# Editing a minibinder against a Hyphomicrobiales nucleotide-diphospho-sugar transferase domain-containing protein

Target sequence: MAHSAERIGLKVSATAVPSAGSWVLNAGLKPGFLLQERARLRGPLLYVDVDAVFHRNPWPELRKLECDIAVYYEGDERLISATILINDTPGAAQLIERWREGCLAKPDVWDQVVLEEIITEDAASTKPQFKVAKLPAAFCWIFDRLENGSVGEVFIEQLQASREATKRKRWFGRIGKRLKRRRDRVEEIERVLKDDNWGTLRTSLQQDQT

Starting binder: HDDDEWDRERFLMALASFLRFLDDETRRKLLEEARDTPGGNVNAFLISPDGRRFTLFLPEEEDD

Backbone model:
């Protein structure tokens, strides 16, 4: 059968990424990938970490944002790069290029810290070059994290049931309560997806009954 | 350890959750085809406003 995605114009593509080894060689991979894709593709793009799930279609809200990029600030202070709107503007491409260069110059600094520094310095300059919008927590929501605050409707949930949790298990040989809650959440989401029962999936703030 | 298979499963779940905005039969078929697609680690993806075109990160491996 011809693939249904091709018939409706949906395409799946993959870009090779070096495996972990020297993290100096891995510096700038995320902004480098985003710069490459920004140059290759037209129209707005949404970056999401793979360890995520969509509750609602984000595009009706994201199309309203007139910016170069939009990012989430946890607690209104700390930039989180797990969800990034990248509009099709020269400013977006220039910001991502500076981000990549900054990561290569500071390979032992976390990529989102580098981006935060660039945005902060630009905004404080006499002639800011970049337009950065803030995403609501609903676009980078973590079901058991109080720092998300109160959100109305969730658009994008970050599961954070990643390889880092597996690394902790190897270190101590045990699974903590936090990792167990997140694995249980993954199983709940898988069940809802299989049963096409998405309307019953609850946000943790509304259903945190332990 | 099967980090590559874990990342693929998380990617497929994220993709499935987004494809809900398409008709159910198309979504189900895309999930089956995506699960059968060979690949390494998947780090992230990009999604256009119409639910088309997305990109995965896959590591360069010994596919010599």
């Amino acid at each position: 059968m011809a693939h249904s995605a091709e018939r409706i114009g949906l395409k799946v593509s993959a870009t090779a990424v070096p495996s972990a080894g020297s993290w100096v060689l891995n510096a700038g991979l995320k902004p480098g990938f985003l710069l490459q894709e920004r140059a290759r593709l037209r129209g707005p793009l949404l970056y999401v970490d793979v360890d995520a799930v969509f509750h609602r279609n984000p595009w009706p809200e994201l199309r309203k944002l007139e910016c170069d990029i939009a990012v989430y600030y946890e607690g209104d202070e700390r930039l989180i790069s797990a969800t990034i709107l990248i509009n099709d503007t020269p400013g977006a491409a220039q910001l991502i290029e500076r981000w990549r260069e900054g990561c290569l110059a500071k390979p032992d600094v976390w990529d989102q810290v580098v981006l935060e520094e660039i945005i902060t310095e630009d905004a404080a300059s006499t002639k800011p070059q970049f337009k950065v919008a803030k995403l609501p927590a609903a676009f980078c929501w973590i079901f058991d994290r109080l720092e998300n605050g109160s959100v109305g409707e969730v658009f994008i949930e970050q599961l954070q049931a990643s390889r880092e949790a597996t690394k902790r298990k190897r270190w101590f040989g045990r699974i903590g309560k936090r990792l167990k809650r997140r694995r249980d959440r993954v199983e709940e989401i898988e069940r809802v997806l299989k049963d096409d029962n998405w309307g019953t999936l609850r946000t943790s703030l509304q259903q945190d009954q332990t | 350890h099967d980090d590559d298979e874990w990342d693929r499963e998380r990617f497929l779940m994220a993709l499935a959750s987004f494809l809900r905005f398409l008709d159910d039969e198309t979504r189900r078929k895309l999930l089956e085809e995506a699960r059968d697609t060979p690949g390494g680690n998947v780090n992230a993806f990009l999604i256009s406003p119409d639910g088309r075109r997305f990109t995965l990160f896959l590591p360069e491996e010994e596919d010599d």

None of these binders was made or tested; all structures and binding effects are computed predictions.

## Design 1

So, the T26S variant versus the starting binder: they were predicted to bind about the same. Neither threonine nor serine at this spot in the binder's second helix held a steady target contact. The starting binder remained the running best.

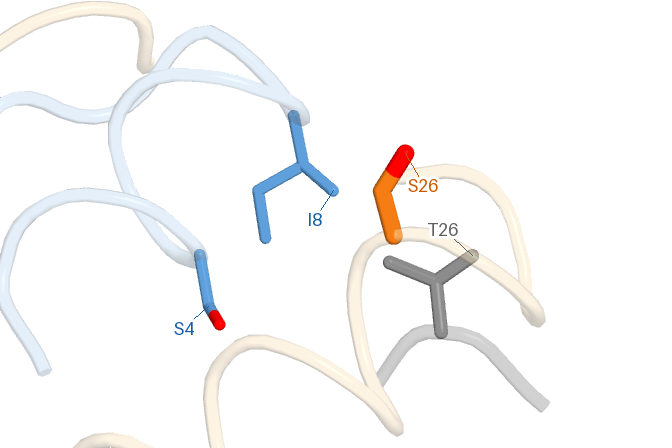
T26S near target Ser4 and Ile8, with the old side chain gray, the new one orange and target residues blue. In every panel, a dashed line is a polar contact in that particular model; the discussion ignores those that don't recur across predictions.

## Design 2

Seemingly, the A14Y/A44K variant's predicted affinity matched the running best's, and it was not kept. In the binder's first helix, Ala14 had only grazed the target, whereas Tyr14 packed against target Asp51, Val53, Leu159 and Leu193 and hydrogen-bonded to Glu190. Lys44, like the alanine, rested on target Tyr47. The pose shifted and binder Met13 lost target Val186 and Ile189, perhaps cancelling the gains.

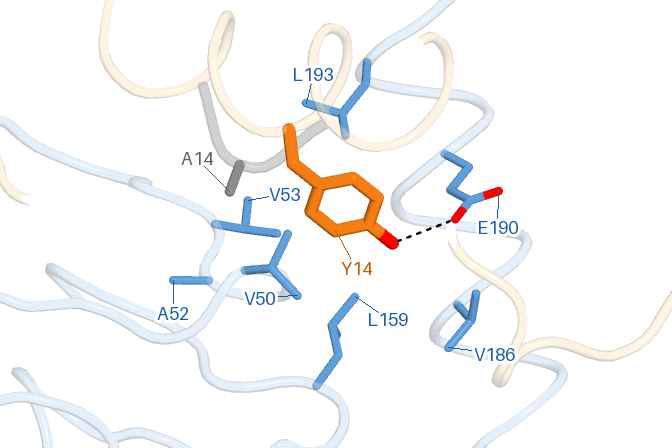
A14Y with target Val53, Leu159, Glu190 and Leu193.

## Design 3

The predicted effect of F21L and L56I on binding was detrimental, and both were dropped. Binder Phe21, in the first helix, had lain against target Phe54, Arg56 and Asn57, while Leu56, in the second strand, brushed target residues 12–15. The variant had no reliable pose, so losing the aromatic ring is only a possible cause.

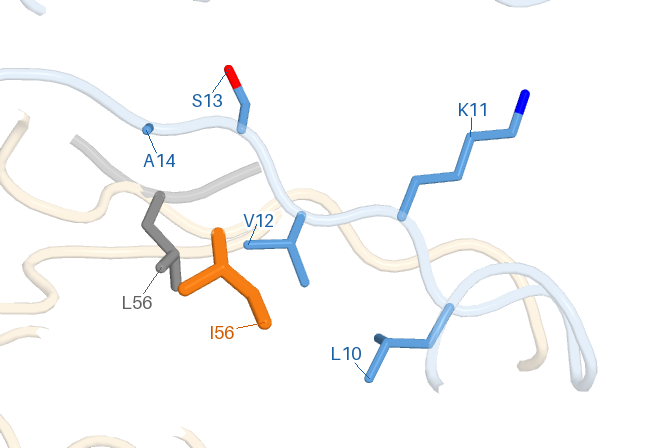
L56I beside target Leu10 through Ala14.

## Design 4

Should S17I and F21M be made, the modelling said, recognition of the target would deteriorate sharply. Binder Ser17 had nestled against target Val53, Phe54 and Trp198 and hydrogen-bonded to the Phe54 backbone. Isoleucine has no hydroxyl for such a bond, and methionine removed the nearby ring at 21. Either could explain why no convincing pose emerged; neither was kept.

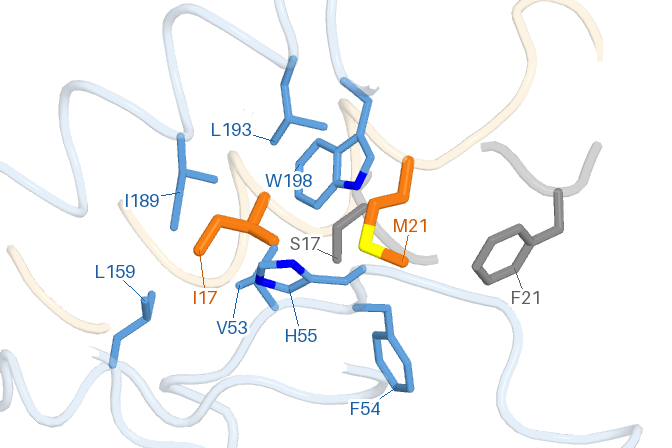
S17I and F21M laid onto the earlier pose, near target Val53, Phe54, His55 and Trp198.

## Design 5

With R10I and G40Y, the binder was expected to bind more tightly, and this became the running best. Binder Arg10, in the first helix, gave up a salt bridge to target Glu190, and Ile10 packed against Asp51 and Ala161 instead. The pose shifted, bringing binder Trp6 onto target Arg183 and Val186. Loop position 40 made no lasting contact either way. Better helix packing is plausible, but neither edit was tested alone.

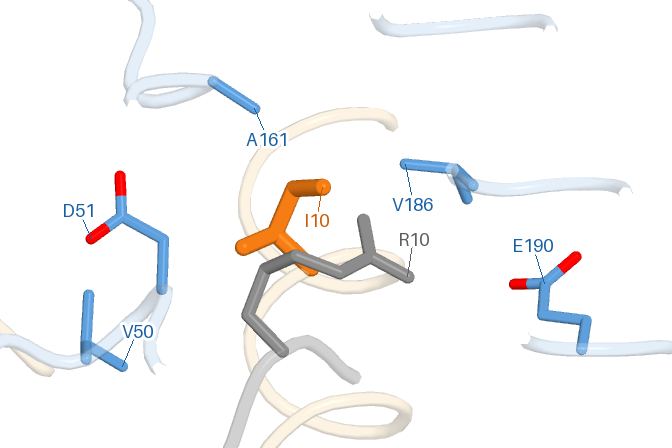
R10I with target Asp51, Ala161 and Glu190.

## Design 6

So, the R20E/E62D variant versus the running best: it was predicted to bind far more weakly and was discarded. Binder Arg20 had hydrogen-bonded to the backbone of target Phe54 and His55 and packed against Leu193 and Trp198. Glutamate cannot donate those bonds, which may explain the lack of a dependable pose. Binder Glu62, in the tail, had no steady contact to lose.

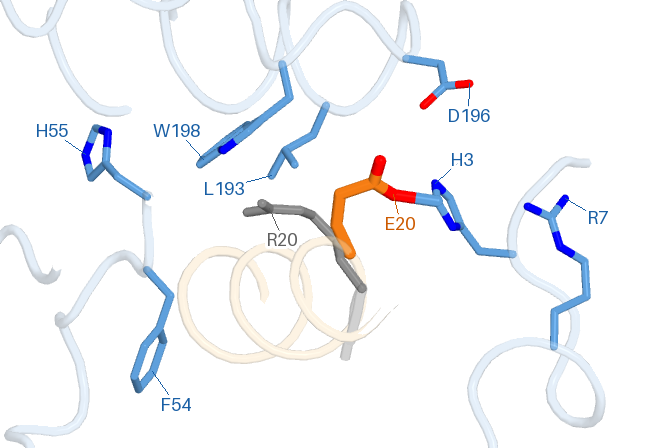
R20E with target Phe54, His55, Leu193 and Trp198.

## Design 7

Seemingly, the N43V/D50W variant's predicted affinity was much lower than the running best's, so it was dropped. Binder Asn43, in the first strand, had paired backbone to backbone with target Val50, a bond valine could in principle keep. Binder Asp50 sat in a loop without stable target contacts. No trustworthy pose was found, and the old contacts do not explain why.

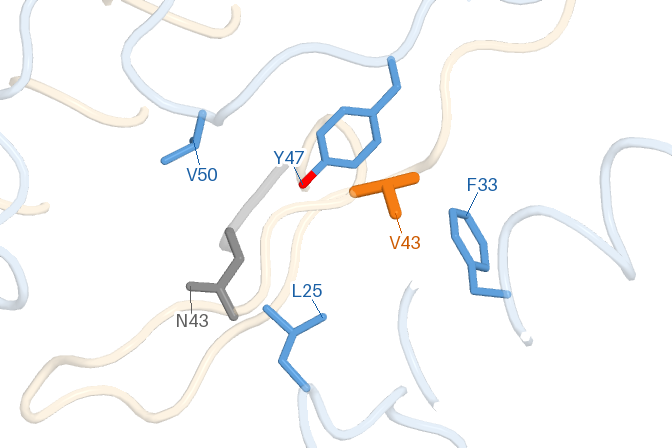
N43V laid onto the earlier pose, near target Tyr47 and Val50.

## Design 8

The predicted effect of T26S, now made on design 5, was detrimental, and it was not kept. Position 26 again had no steady target contact, but the pose moved and binder Arg20 came off target Leu193. Serine favors helices no more than modestly and offers less to pack against, so the effect may have been indirect. An edit that was neutral in one background cost something in another.

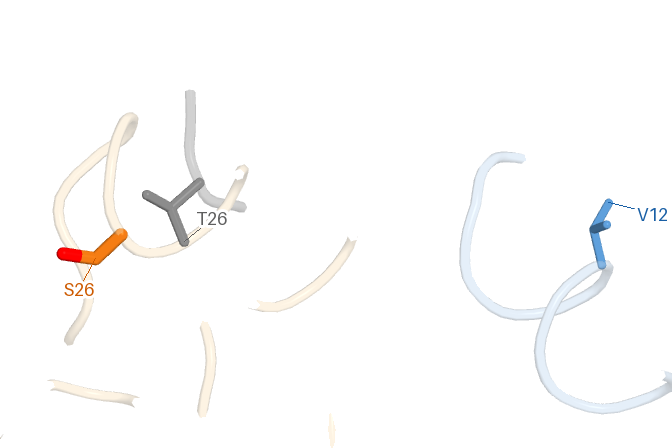
T26S near target Val12.

## Design 9

Should D23Q and S48N be made, recognition was predicted to deteriorate, so the running best stood. Both sit in binder loops. Position 23 stayed clear of the target, while Asn48 made a backbone hydrogen bond to target Trp59, which Ser48 had only skimmed. The binder's second helix also gained contacts with target Met1 and Ile8. These gains leave the decline unexplained.

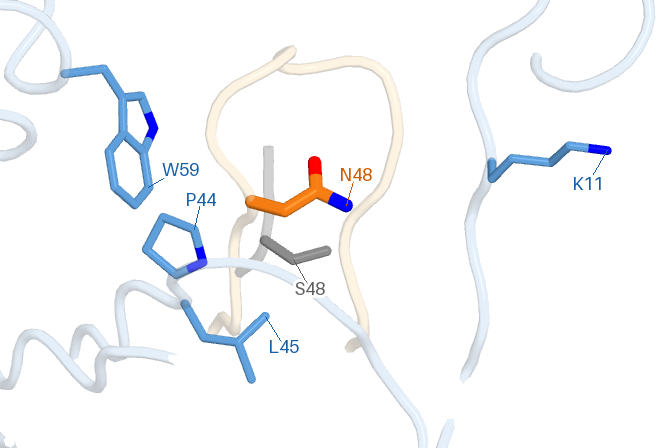
S48N with target Pro44, Leu45 and Trp59.

## Design 10

With I47R and R53H, the binder was expected to bind far less tightly, and both were dropped. Binder Ile47, in the first strand, had paired with the backbone of target Leu46 and packed against target Phe54; binder Arg53 had no persistent contact. No credible pose remained, possibly because a charged side chain suits that hydrophobic spot poorly.

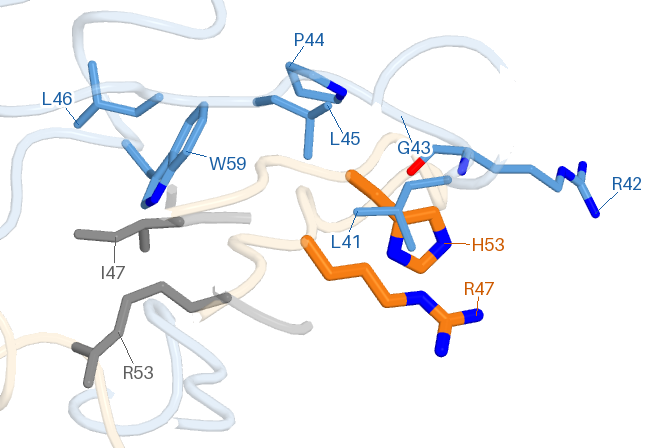
I47R and R53H laid onto the earlier pose, near target Leu41, Leu46 and Trp59.

## Design 11

So, the F54W/P59A variant versus the running best: it was predicted to bind more weakly and was set aside. In the binder's second strand, Phe54 had just brushed target Ser13, whereas Trp54 packed against Val12. Ala59 grazed target Val17, and binder Glu60 gained a backbone bond to target Ser19. The added contacts do not account for the loss, though tryptophan may have been too bulky.

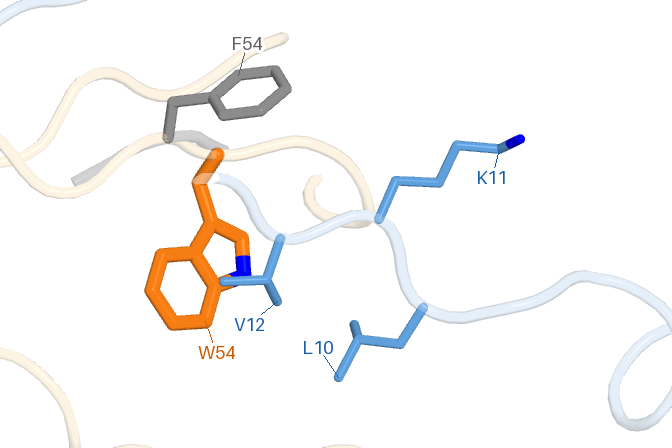
F54W near target Leu10, Lys11 and Val12, with the old binder laid onto the new pose.

## Design 12

Seemingly, the D50E variant's computed affinity was far below the running best's, and it was dropped. Binder Asp50 had no steady target contact; Glu50 only grazed target Pro44, and the pose shifted. Since the charge was unchanged, aspartate's shorter side chain may help shape the loop between the binder's strands. That could also explain design 7.

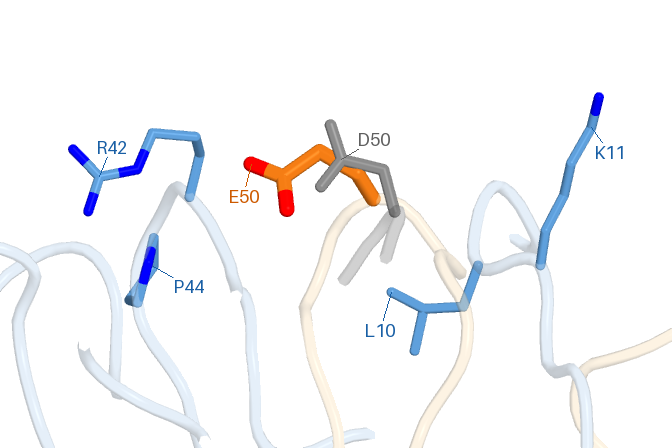
D50E near target Arg42 and Pro44.

## Design 13

The predicted effect of A14L and R53Q was strongly detrimental, and neither was kept. Binder Ala14 had lightly touched target Val50, Asp51 and Ala52, while Arg53 held no steady contact. The variant could not be placed reliably. Size alone is a poor explanation, since tyrosine was tolerated at 14 in design 2. Both variants replacing Arg53 did badly, but each carried another edit.

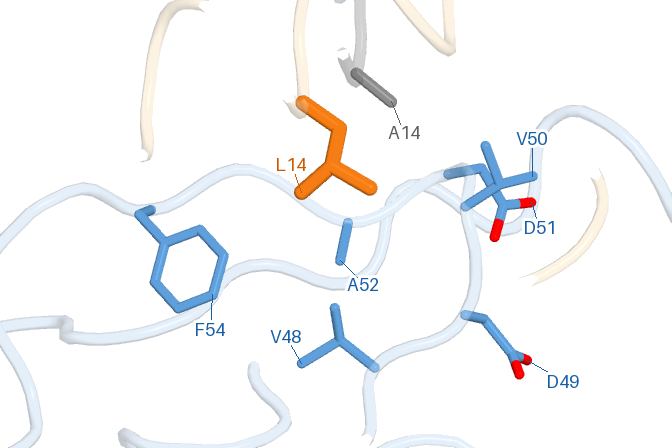
A14L near target Val50, Asp51 and Ala52.

## Design 14

Should F54L be made, recognition was predicted to improve, and this became the running best. Where binder Phe54 had only skimmed target Ser13, Leu54 formed a backbone hydrogen bond with target Lys11. The pose shifted, and binder Asp7 gained a bond to the backbone of target Arg163, although Arg20 lost target Leu193. A smaller side chain may let the strands pair more closely, which would also fit the result with tryptophan.

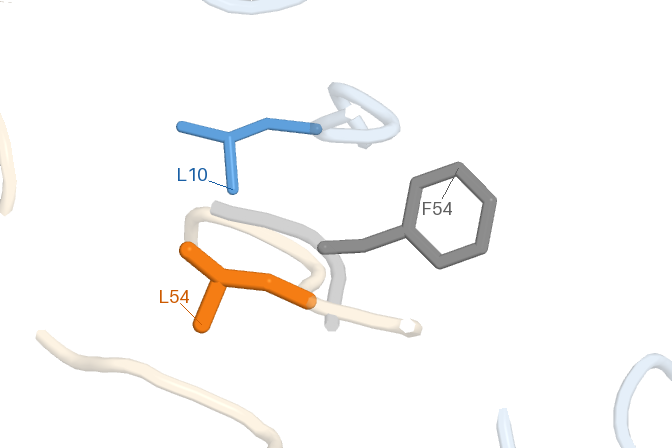
F54L beside target Leu10, with the old binder laid onto the new pose.

## Design 15

With S17T and P59V, the binder was expected to bind more tightly, giving a new running best. Binder Thr17 kept serine's contacts, including the hydrogen bond to the target Phe54 backbone, and added packing against Leu193 and Trp198. Threonine supplies a methyl while retaining the hydroxyl that isoleucine lacked. Binder Val59 packed against target Val17 and Leu29, where proline had merely grazed Val17, and valine also suits a strand better. Either edit or both may have helped.

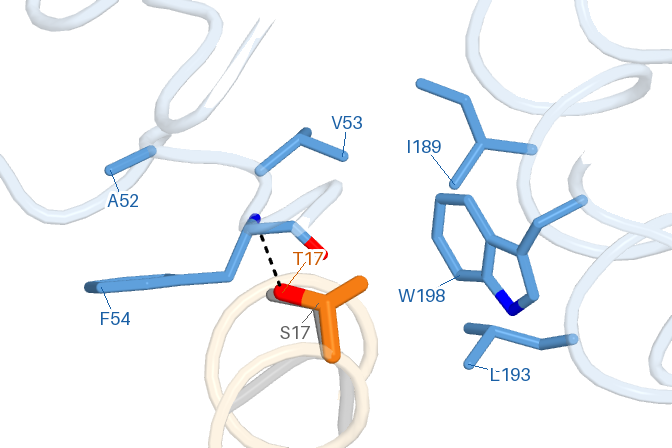
S17T with target Val53, Phe54, Leu193 and Trp198.

## Design 16

So, the L19S/E62D variant versus the running best: they were predicted to bind about the same, and nothing was carried forward. Binder position 19, in the first helix, had no steady target contact either way. Asp62 lost Glu62's backbone bond to target Val17 and its packing on Pro18, suggesting that these tail contacts counted for little.

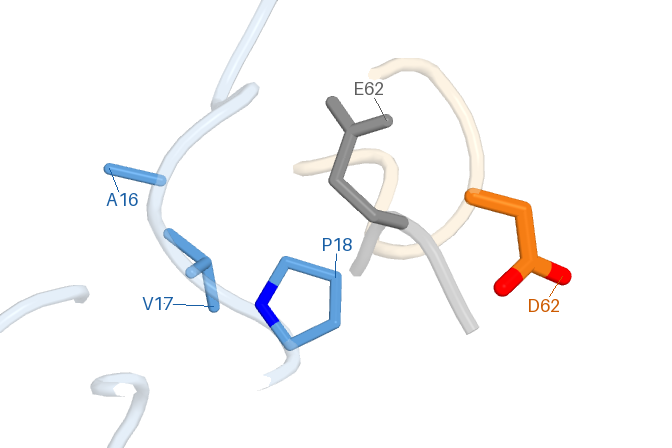
E62D near target Ala16, Val17 and Pro18.

## Design 17

Seemingly, the F21L/E62D variant's predicted affinity was lower than the running best's, so it was not kept. Binder Phe21 had covered target Arg56 and Asn57, but Leu21 reached only Arg56. Asp62 again lost the tail contacts, and binder Thr55 lost its hydrogen bond to target Glu37. Because E62D was tolerated in design 16, the missing ring is the likelier cause.

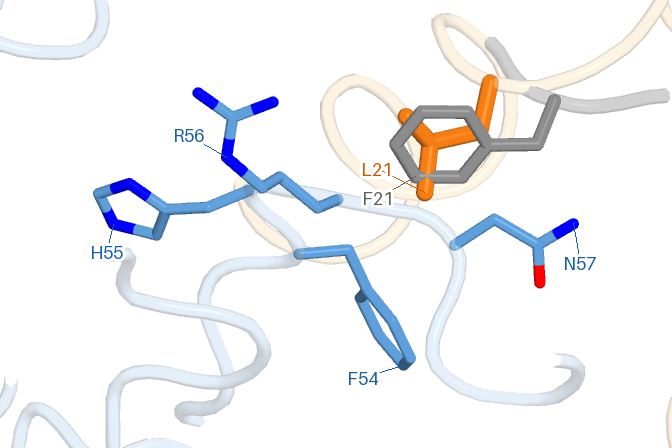
F21L with target Arg56 and Asn57.

## What this target wants

The overall best was design 15, carrying R10I, S17T, G40Y, F54L and P59V. It was predicted to bind far better than the starting binder, with a confidently modelled interface.

Final binder: HDDDEWDREIFLMALATFLRFLDDETRRKLLEEARDTPGYNVNAFLISPDGRRLTLFLVEEEDD

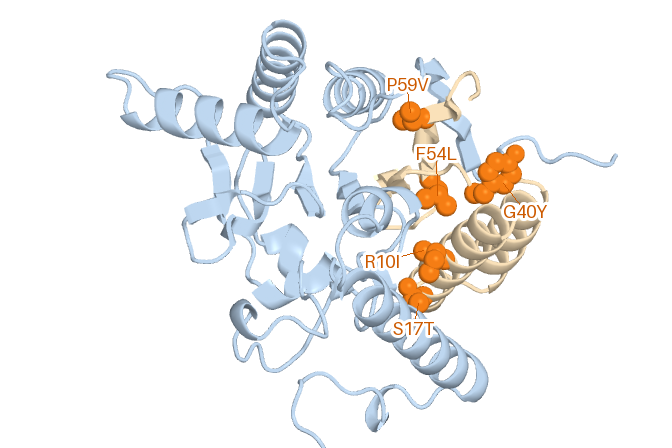
The final complex, with the target pale blue, the binder pale orange and side chains that differ from the start as orange spheres.

The predictions favor a helix and a pair of strands working together. On the binder's first helix, they favor hydrophobic Trp6, Ile10 and Met13 against the target patch around Ala161, Val186 and Ile189. They also favor a small hydroxyl-bearing residue at 17 and arginine at 20, both bonding to the target backbone at Phe54, with an aromatic ring at 21.

The binder's first strand paired with target Leu46, Val48 and Val50, presenting hydrophobic Phe45, Leu46 and Ile47. Its second strand ran along target Gly9 to Val17, where the predictions favor leucine over phenylalanine at 54 and probably valine at 59.

They argue against lengthening binder Asp50 or trimming Thr26, although neither held a steady target contact when edited. With less certainty, since the edits came in pairs, they also disfavor an acid at 20, a charge at 47, tryptophan at 54, and replacing Phe21 or Arg53.